# Side-chain substitutions in a minibinder against the helicase BlpT

The target was the helicase BlpT from Streptococcus halichoeri, possibly a single domain of it.

Target sequence: MEDKKFLETALQKISNFREAVLNDIPDSMDKRKLLGYIDDAISGLKSSKKINNKTFINLERFYQSSSMLIGLSTLRLEGVCYITWRDYDKFHFDHVKPNLKLYGNVFLM

Starting binder sequence: MSEEVEKILKKLEKKIYKKLYKLIKELRKKGLEEEAEELEKIINSYSLLEIFENIQRYYGAHYDSDGKGYLAAMDDIMDLLRERIDIKVKR

Folding the sequences together gives this model.
């Protein structure tokens, strides 16, 4: 995927999710945390001129942090929130994860 | 229905802990004893959400230079979290 198309697509999908979170989830500390992760991801994408390892690492951090918060807190994704999250999840699996194949951790050094 | 959903969520929680303990075992097998001890402290000290917040803070800075094992362990856990998210949806 071309750099400009990748960045625009990621930004659009995360922004769609942001709008759904604002509209559909009741106010709570967990909602504020999720919006923080979303806003950090959007800010990183907007400041990027081209794709690099930092781009993929930042998106993976967003994905993991958001997945953990949504999956382990009392947050419930319904309707448009769920649809937009799964839309990003598919993009992440198709276009971010393959570029992290050298990605690892210190646990297994 | 609510009771059945809670049983499924509890089973997924158990599977997540099982994966975390497997990661400790793999760290020890590779001779990374200090990392294993720190992960064990985190698991024993925090709720599951806080466990992952502390793991990411302590270990997450090395995403771009590490080996295959952390990524594989996190992929399994992300799959369980995806399933848990889906079950929490009313539809």
């Amino acid at each position: 995927m071309e750099d400009k198309k990748f960045l625009e697509t990621a930004l659009q999908k995360i922004s769609n999710f942001r709008e759904a979170v604002l509209n559909d989830i009741p106010d709570s500390m967990d909602k504020r945390k999720l919006l923080g992760y979303i806003d950090d991801a959007i800010s990183g994408l907007k400041s990027s001129k081209k794709i690099n390892n930092k781009t993929f690492i930042n998106l993976e951090r967003f994905y993991q942090s958001s997945s953990m918060l949504i999956g382990l807190s009392t947050l419930r994704l319904e309707g448009v929130c769920y649809i937009t999250w799964r839309d990003y999840d598919k993009f992440h699996f198709d276009h971010v994860k393959p570029n992290l194949k050298l990605y690892g951790n210190v646990f297994l050094m | 229905m609510s009771e059945e959903v809670e049983k499924i969520l509890k089973k997924l929680e158990k599977k997540i802990y099982k994966k975390l303990y497997k990661l400790i075992k793999e760290l020890r097998k590779k001779g990374l004893e200090e990392e294993a001890e720190e992960l064990e402290k985190i698991i024993n000290s925090y709720s599951l959400l806080e466990i992952f917040e502390n793991i990411q803070r302590y270990y997450g800075a090395h995403y771009d230079s590490d080996g295959k094992g952390y990524l594989a362990a996190m992929d399994d856990i992300m799959d369980l979290l995806r399933e848990r998210i889906d079950i929490k949806v009313k539809r």

All structures and binding effects described here were computed, and none was measured.

## Helices 3 and 4 and their surroundings

The first candidate made the binder swaps L71->E and R84->A, and the predicted outcome was a loss of binding relative to the starting design, which served as the template. Binder L71 had only grazed target K97, whereas R84 had rested against target G71 and hydrogen-bonded to its backbone. The candidate could not be placed reliably, leaving the cause open.

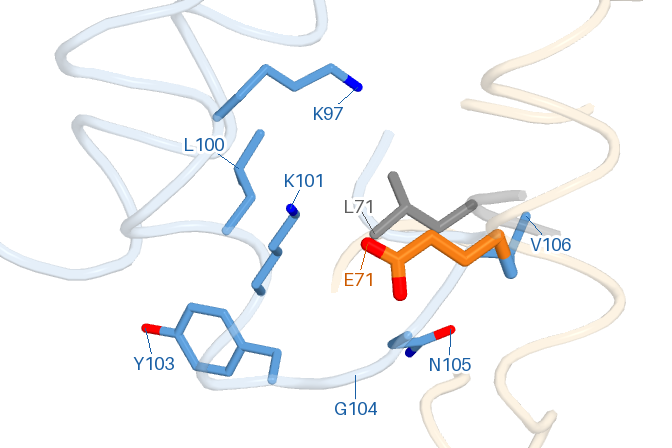
Binder swap L71->E near target K97, Y103 and V106, with the old side chain in gray, the new one in orange and target residues in blue. In every panel, a dashed line is a polar contact in that particular model; the description keeps to bonds found in a majority of the models.

Grafting L27->I and Q56->L onto the template loosened its predicted grip. Binder 27 lost a marginal contact with target F107, and binder 56 traded a hydrogen bond to target S65 for packing against M68. The binder also shifted, so the lost bond was only one possible explanation.

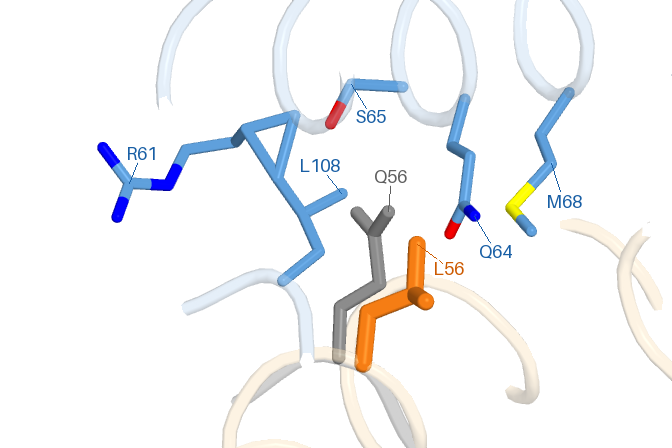
Q56->L beside target R61, Q64, S65 and M68.

Under L27->F and I85->E, predicted binding was far worse, and no dependable pose emerged. Binder I85 had lain against target I70 and G71. Burying a carboxylate on that nonpolar surface was probably costly, although the bulkier F27 may have contributed.

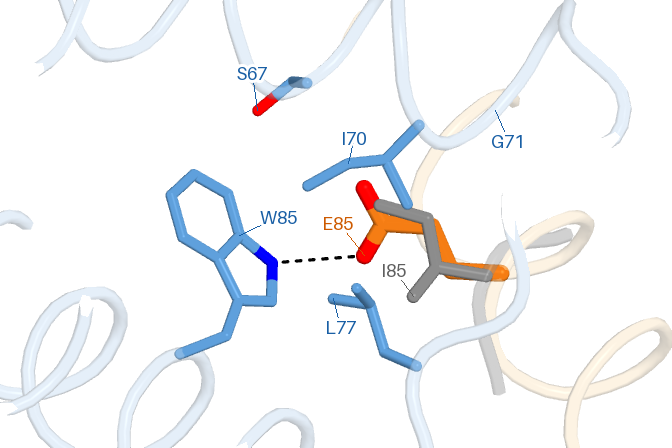
I85->E beside target S67, I70 and G71.

With L48->Q and R84->H, predicted binding went down sharply and the placement became uncertain. The first swap put a polar amide where leucine had covered target L72. The second shortened the side chain that had reached the backbone of target G71.

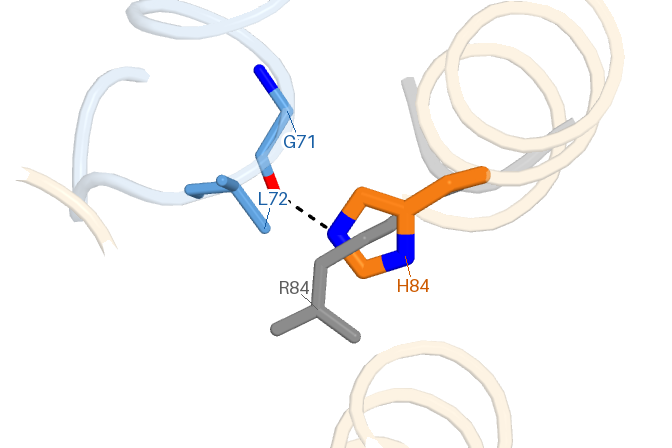
R84->H beside target G71 and L72.

When D66->P and K88->E were introduced, modelled binding declined steeply, with no credible pose. Binder D66 had merely brushed target L102, Y103 and G104, but K88 had hydrogen-bonded to the backbone of target I70, S73 and L75. Backbone carbonyls suit a lysine ammonium group and repel glutamate, which plausibly explained much of the loss.

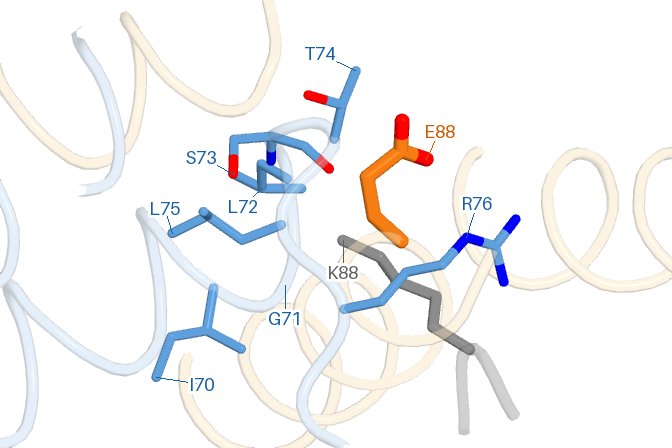
K88->E, laid onto the template's pose, beside target I70, S73, L75 and R76.

## The surface around target M68

As for R57->E and L81->I, the binder was predicted to bind better, and this candidate became the template. Neither residue at binder 57 made a lasting contact. Binder L81 had packed against target S67, M68, G71 and L72, while I81 kept S67 and L72 in a shifted pose that brought binder E35 and Y63 against target F107. The branched isoleucine may have favored this seating, but the swaps were not tested separately.

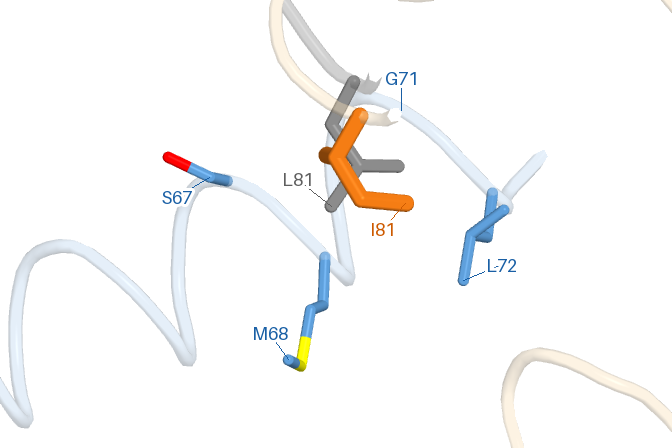
L81->I among target S67, M68, G71 and L72.

The predicted outcome of F52->L and G60->L was an improvement, and both were carried forward. The smaller binder L52 retained target M68 but released L72, and L60 packed against target R61 where glycine had made no stable contact. The pose moved again, bringing binder L49 and Q56 onto target M68. Leucine also favors a helix more than glycine does, which may have helped.

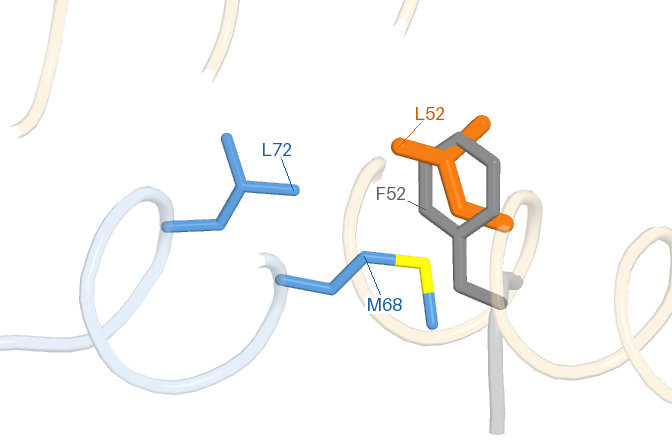
F52->L beside target M68 and L72.

## Polar contacts along helices 3 and 4

Adding Y59->N and R82->N to the template weakened its predicted hold. Binder Y59 had packed against target Q64, which asparagine scarcely reached. Binder N82 hydrogen-bonded to target Y63 and R86 and removed a close pairing of positive charges, but it forfeited the salt bridge to target D89. These gains apparently did not cover the combined losses.

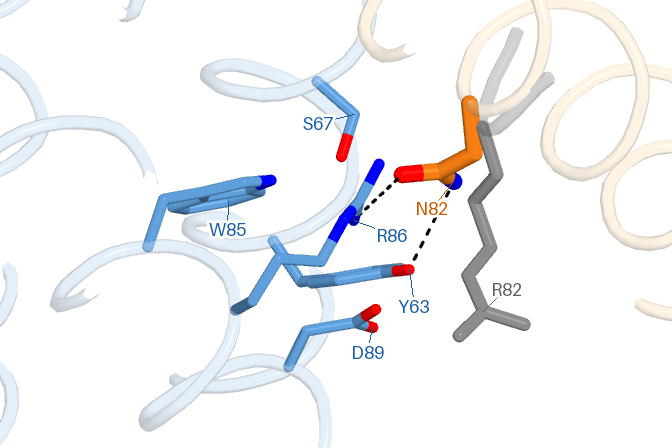
R82->N among target Y63, R86 and D89.

Under Q56->N and D64->N, computed binding was worse. Binder Q56 had hydrogen-bonded to target Q64 and S65, whereas the shorter asparagine only packed against Q64 and M68. Binder 64 remained peripheral. Binder R82 also lost its bridge to target D89, so the cost may have arisen on either helix.

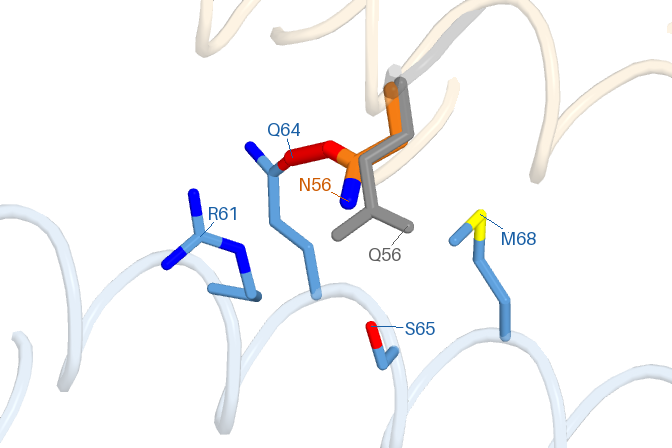
Q56->N beside target Q64, S65 and M68.

## The central packing and its border

With M78->S, I85->Y, V89->Y and R91->E, predicted binding fell steeply and no reliable pose remained. Serine removed most of the side chain that had covered target Q64 and M68. Large rings replaced binder I85, against target S67, I70 and G71, and binder V89, against target Y82. Binder R91 had bonded to target R76 through its backbone. Both a cavity and crowding were plausible causes.

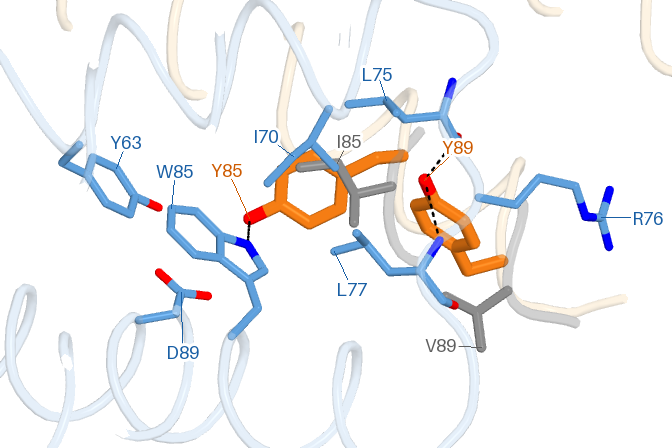
I85->Y and V89->Y near target Y63, I70, L77 and W85.

When M1->Q, L48->M, L49->I and I81->A were introduced, predicted binding declined greatly, again without a trustworthy placement. Binder M1 had made no persistent contact, but L48 and L49 together had covered target M68, L69 and L72, and I81 had met target S67 and M68. The replacements at these three positions were all nonpolar, suggesting that size and shape mattered too.

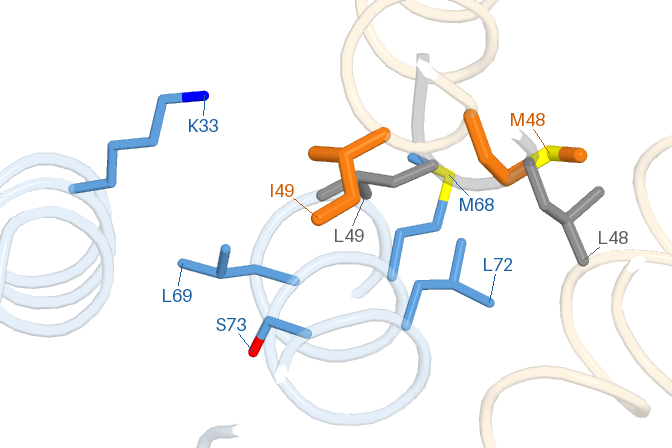
L49->I and L48->M beside target M68, L69 and L72.

As for L49->F, L60->F, R82->E and D86->R, the binder was expected to bind far worse. Binder F49 kept its predecessor's partners, and F60 spread from target R61 onto I57, E60 and Q64. However, binder E82, though hydrogen-bonded to target Y63, S67 and W85, placed a negative charge beside target D89, and binder R86 lost the aspartate's hydrogen bond to target Y82. The charge reversals probably outweighed any benefit from broader packing.

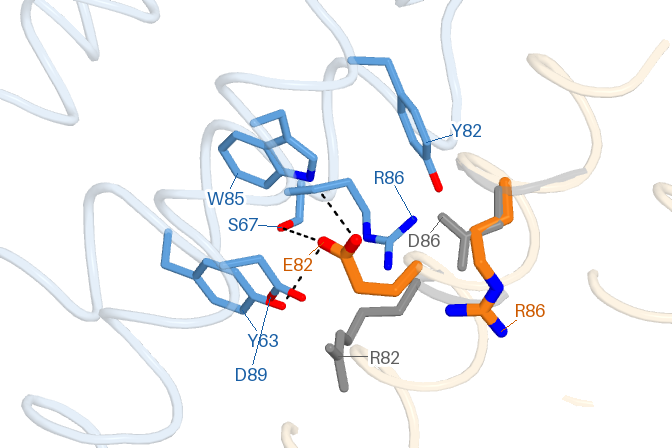
R82->E and D86->R among target Y63, Y82, W85, R86 and D89.

## The end of helix 4

The predicted outcome of R82->Q and K88->L was a loss. Binder Q82 hydrogen-bonded to target W85 but gave up target Y63 and the bridge to D89. Binder L88 packed against target R76, yet its side chain could not donate hydrogen bonds to the backbone of target I70, S73 and L75. The result was consistent with a preference for positive charge at both positions.

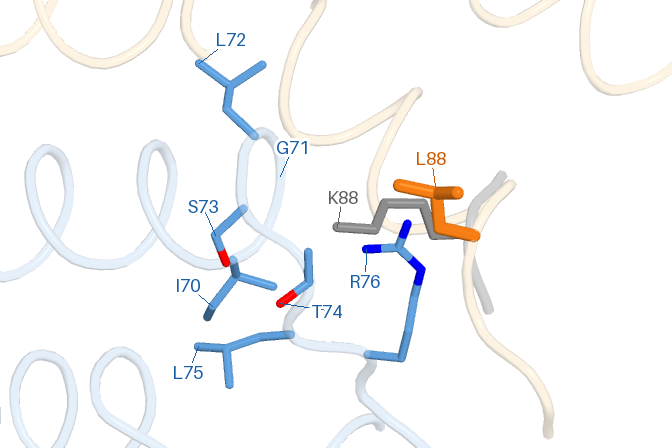
K88->L beside target I70, S73, L75 and R76.

Grafting E57->R and R84->G onto the template loosened its modelled grip. Binder 57 still had no stable partner, and glycine abandoned both the hydrogen bond to target G71 and the packing against L72. Binder helix 1 gained contacts with target L72 and R76, but binder L49 left target L72 and binder E53 lost its salt bridge to target K33.

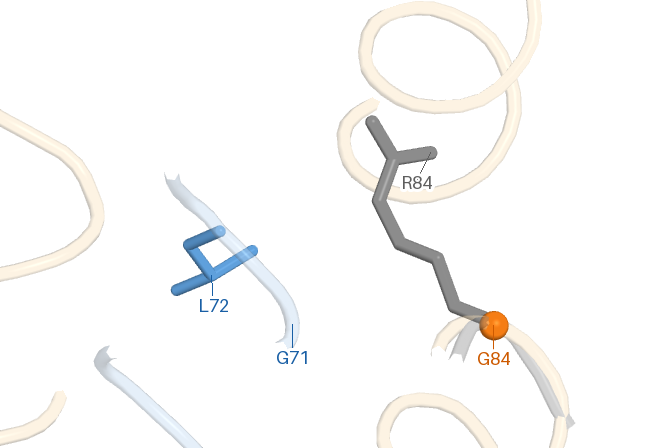
R84->G beside target G71 and L72.

Under R84->M and V89->N, predicted binding was better, and the pair entered the template. Binder M84 kept the packing against target L72 without the hydrogen bond to G71. Since alanine, histidine and glycine had all appeared in weaker candidates, a long, flexible side chain seemed more important here than charge. Binder N89 retained target Y82 while adding packing and a hydrogen bond to the backbone of target L77.

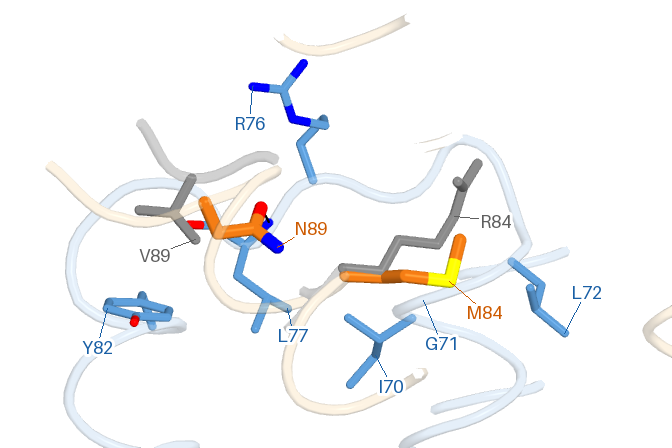
V89->N and R84->M near target G71, L72, L77 and Y82.

## Helix 3 and the following loop

With Q56->M, Y63->R, D66->V and G67->Q, predicted binding went up, and all four were retained. Binder M56 replaced glutamine's hydrogen bonds with packing across target R61, Q64, S65 and M68. Given the earlier results with leucine and asparagine, reach may have mattered more than polarity. Binder R63 stayed against target I57, released N53 and Y103, and hydrogen-bonded to the backbone of target L100. Binder V66 and Q67, like their predecessors, made no lasting contact, while binder E57 gained a salt bridge to target R61. No single swap could be credited.

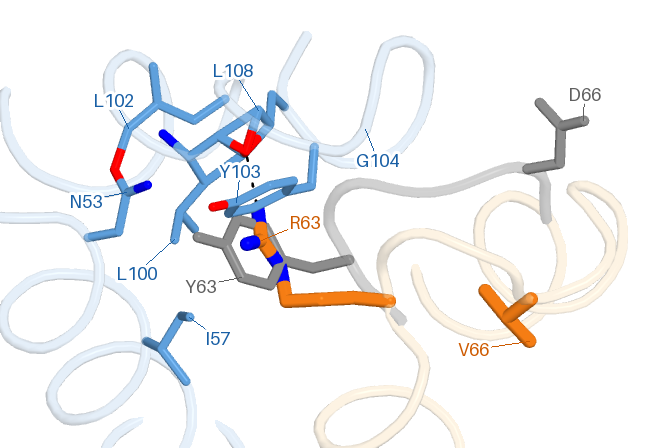
Y63->R and D66->V near target N53, I57, L100 and Y103.

## What the target favored

This last candidate was the best overall, with a confidently modelled interface and far better predicted binding than the starting design. It carried F52->L, Q56->M, R57->E, G60->L, Y63->R, D66->V, G67->Q, L81->I, R84->M and V89->N.

Final binder sequence: MSEEVEKILKKLEKKIYKKLYKLIKELRKKGLEEEAEELEKIINSYSLLEILENIMEYYLAHRDSVQKGYLAAMDDIMDLIREMIDIKNKR

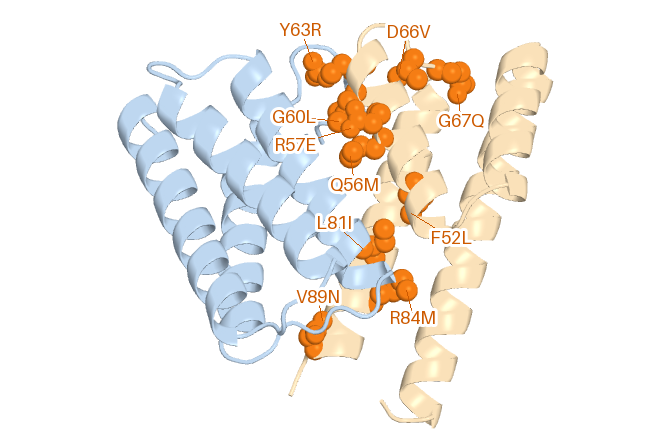
The whole final complex, with the target in pale blue, the binder in pale orange and side chains that differ from the start as orange spheres.

The predictions favored aliphatic side chains over the target surface from R61 to L72. On binder helix 3, these were leucines at 48, 49, 52 and 60 and methionine at 56. On helix 4, they were methionines at 78 and 84 and isoleucines at 81 and 85.

Around this core, the models favored complementary polar groups. Binder K88 bonded to the target backbone between I70 and R76, N89 to that of L77, and R63 to that of L100. Binder R82 paired with target D89, and binder D86 with target Y82 and R86. Binder E53, E57 and D75 met target K33, R61 and K97, respectively.

Because swaps were always combined, individual preferences remained inferences. The predictions argued against shortening binder 56, 78 or 84, reducing 81 to alanine, introducing aromatic rings at 49, 60, 85 or 89, and placing polar groups at 48 or 85. They also disfavored removing or reversing the positive charge at binder 82 and 88, even when the replacement found new contacts.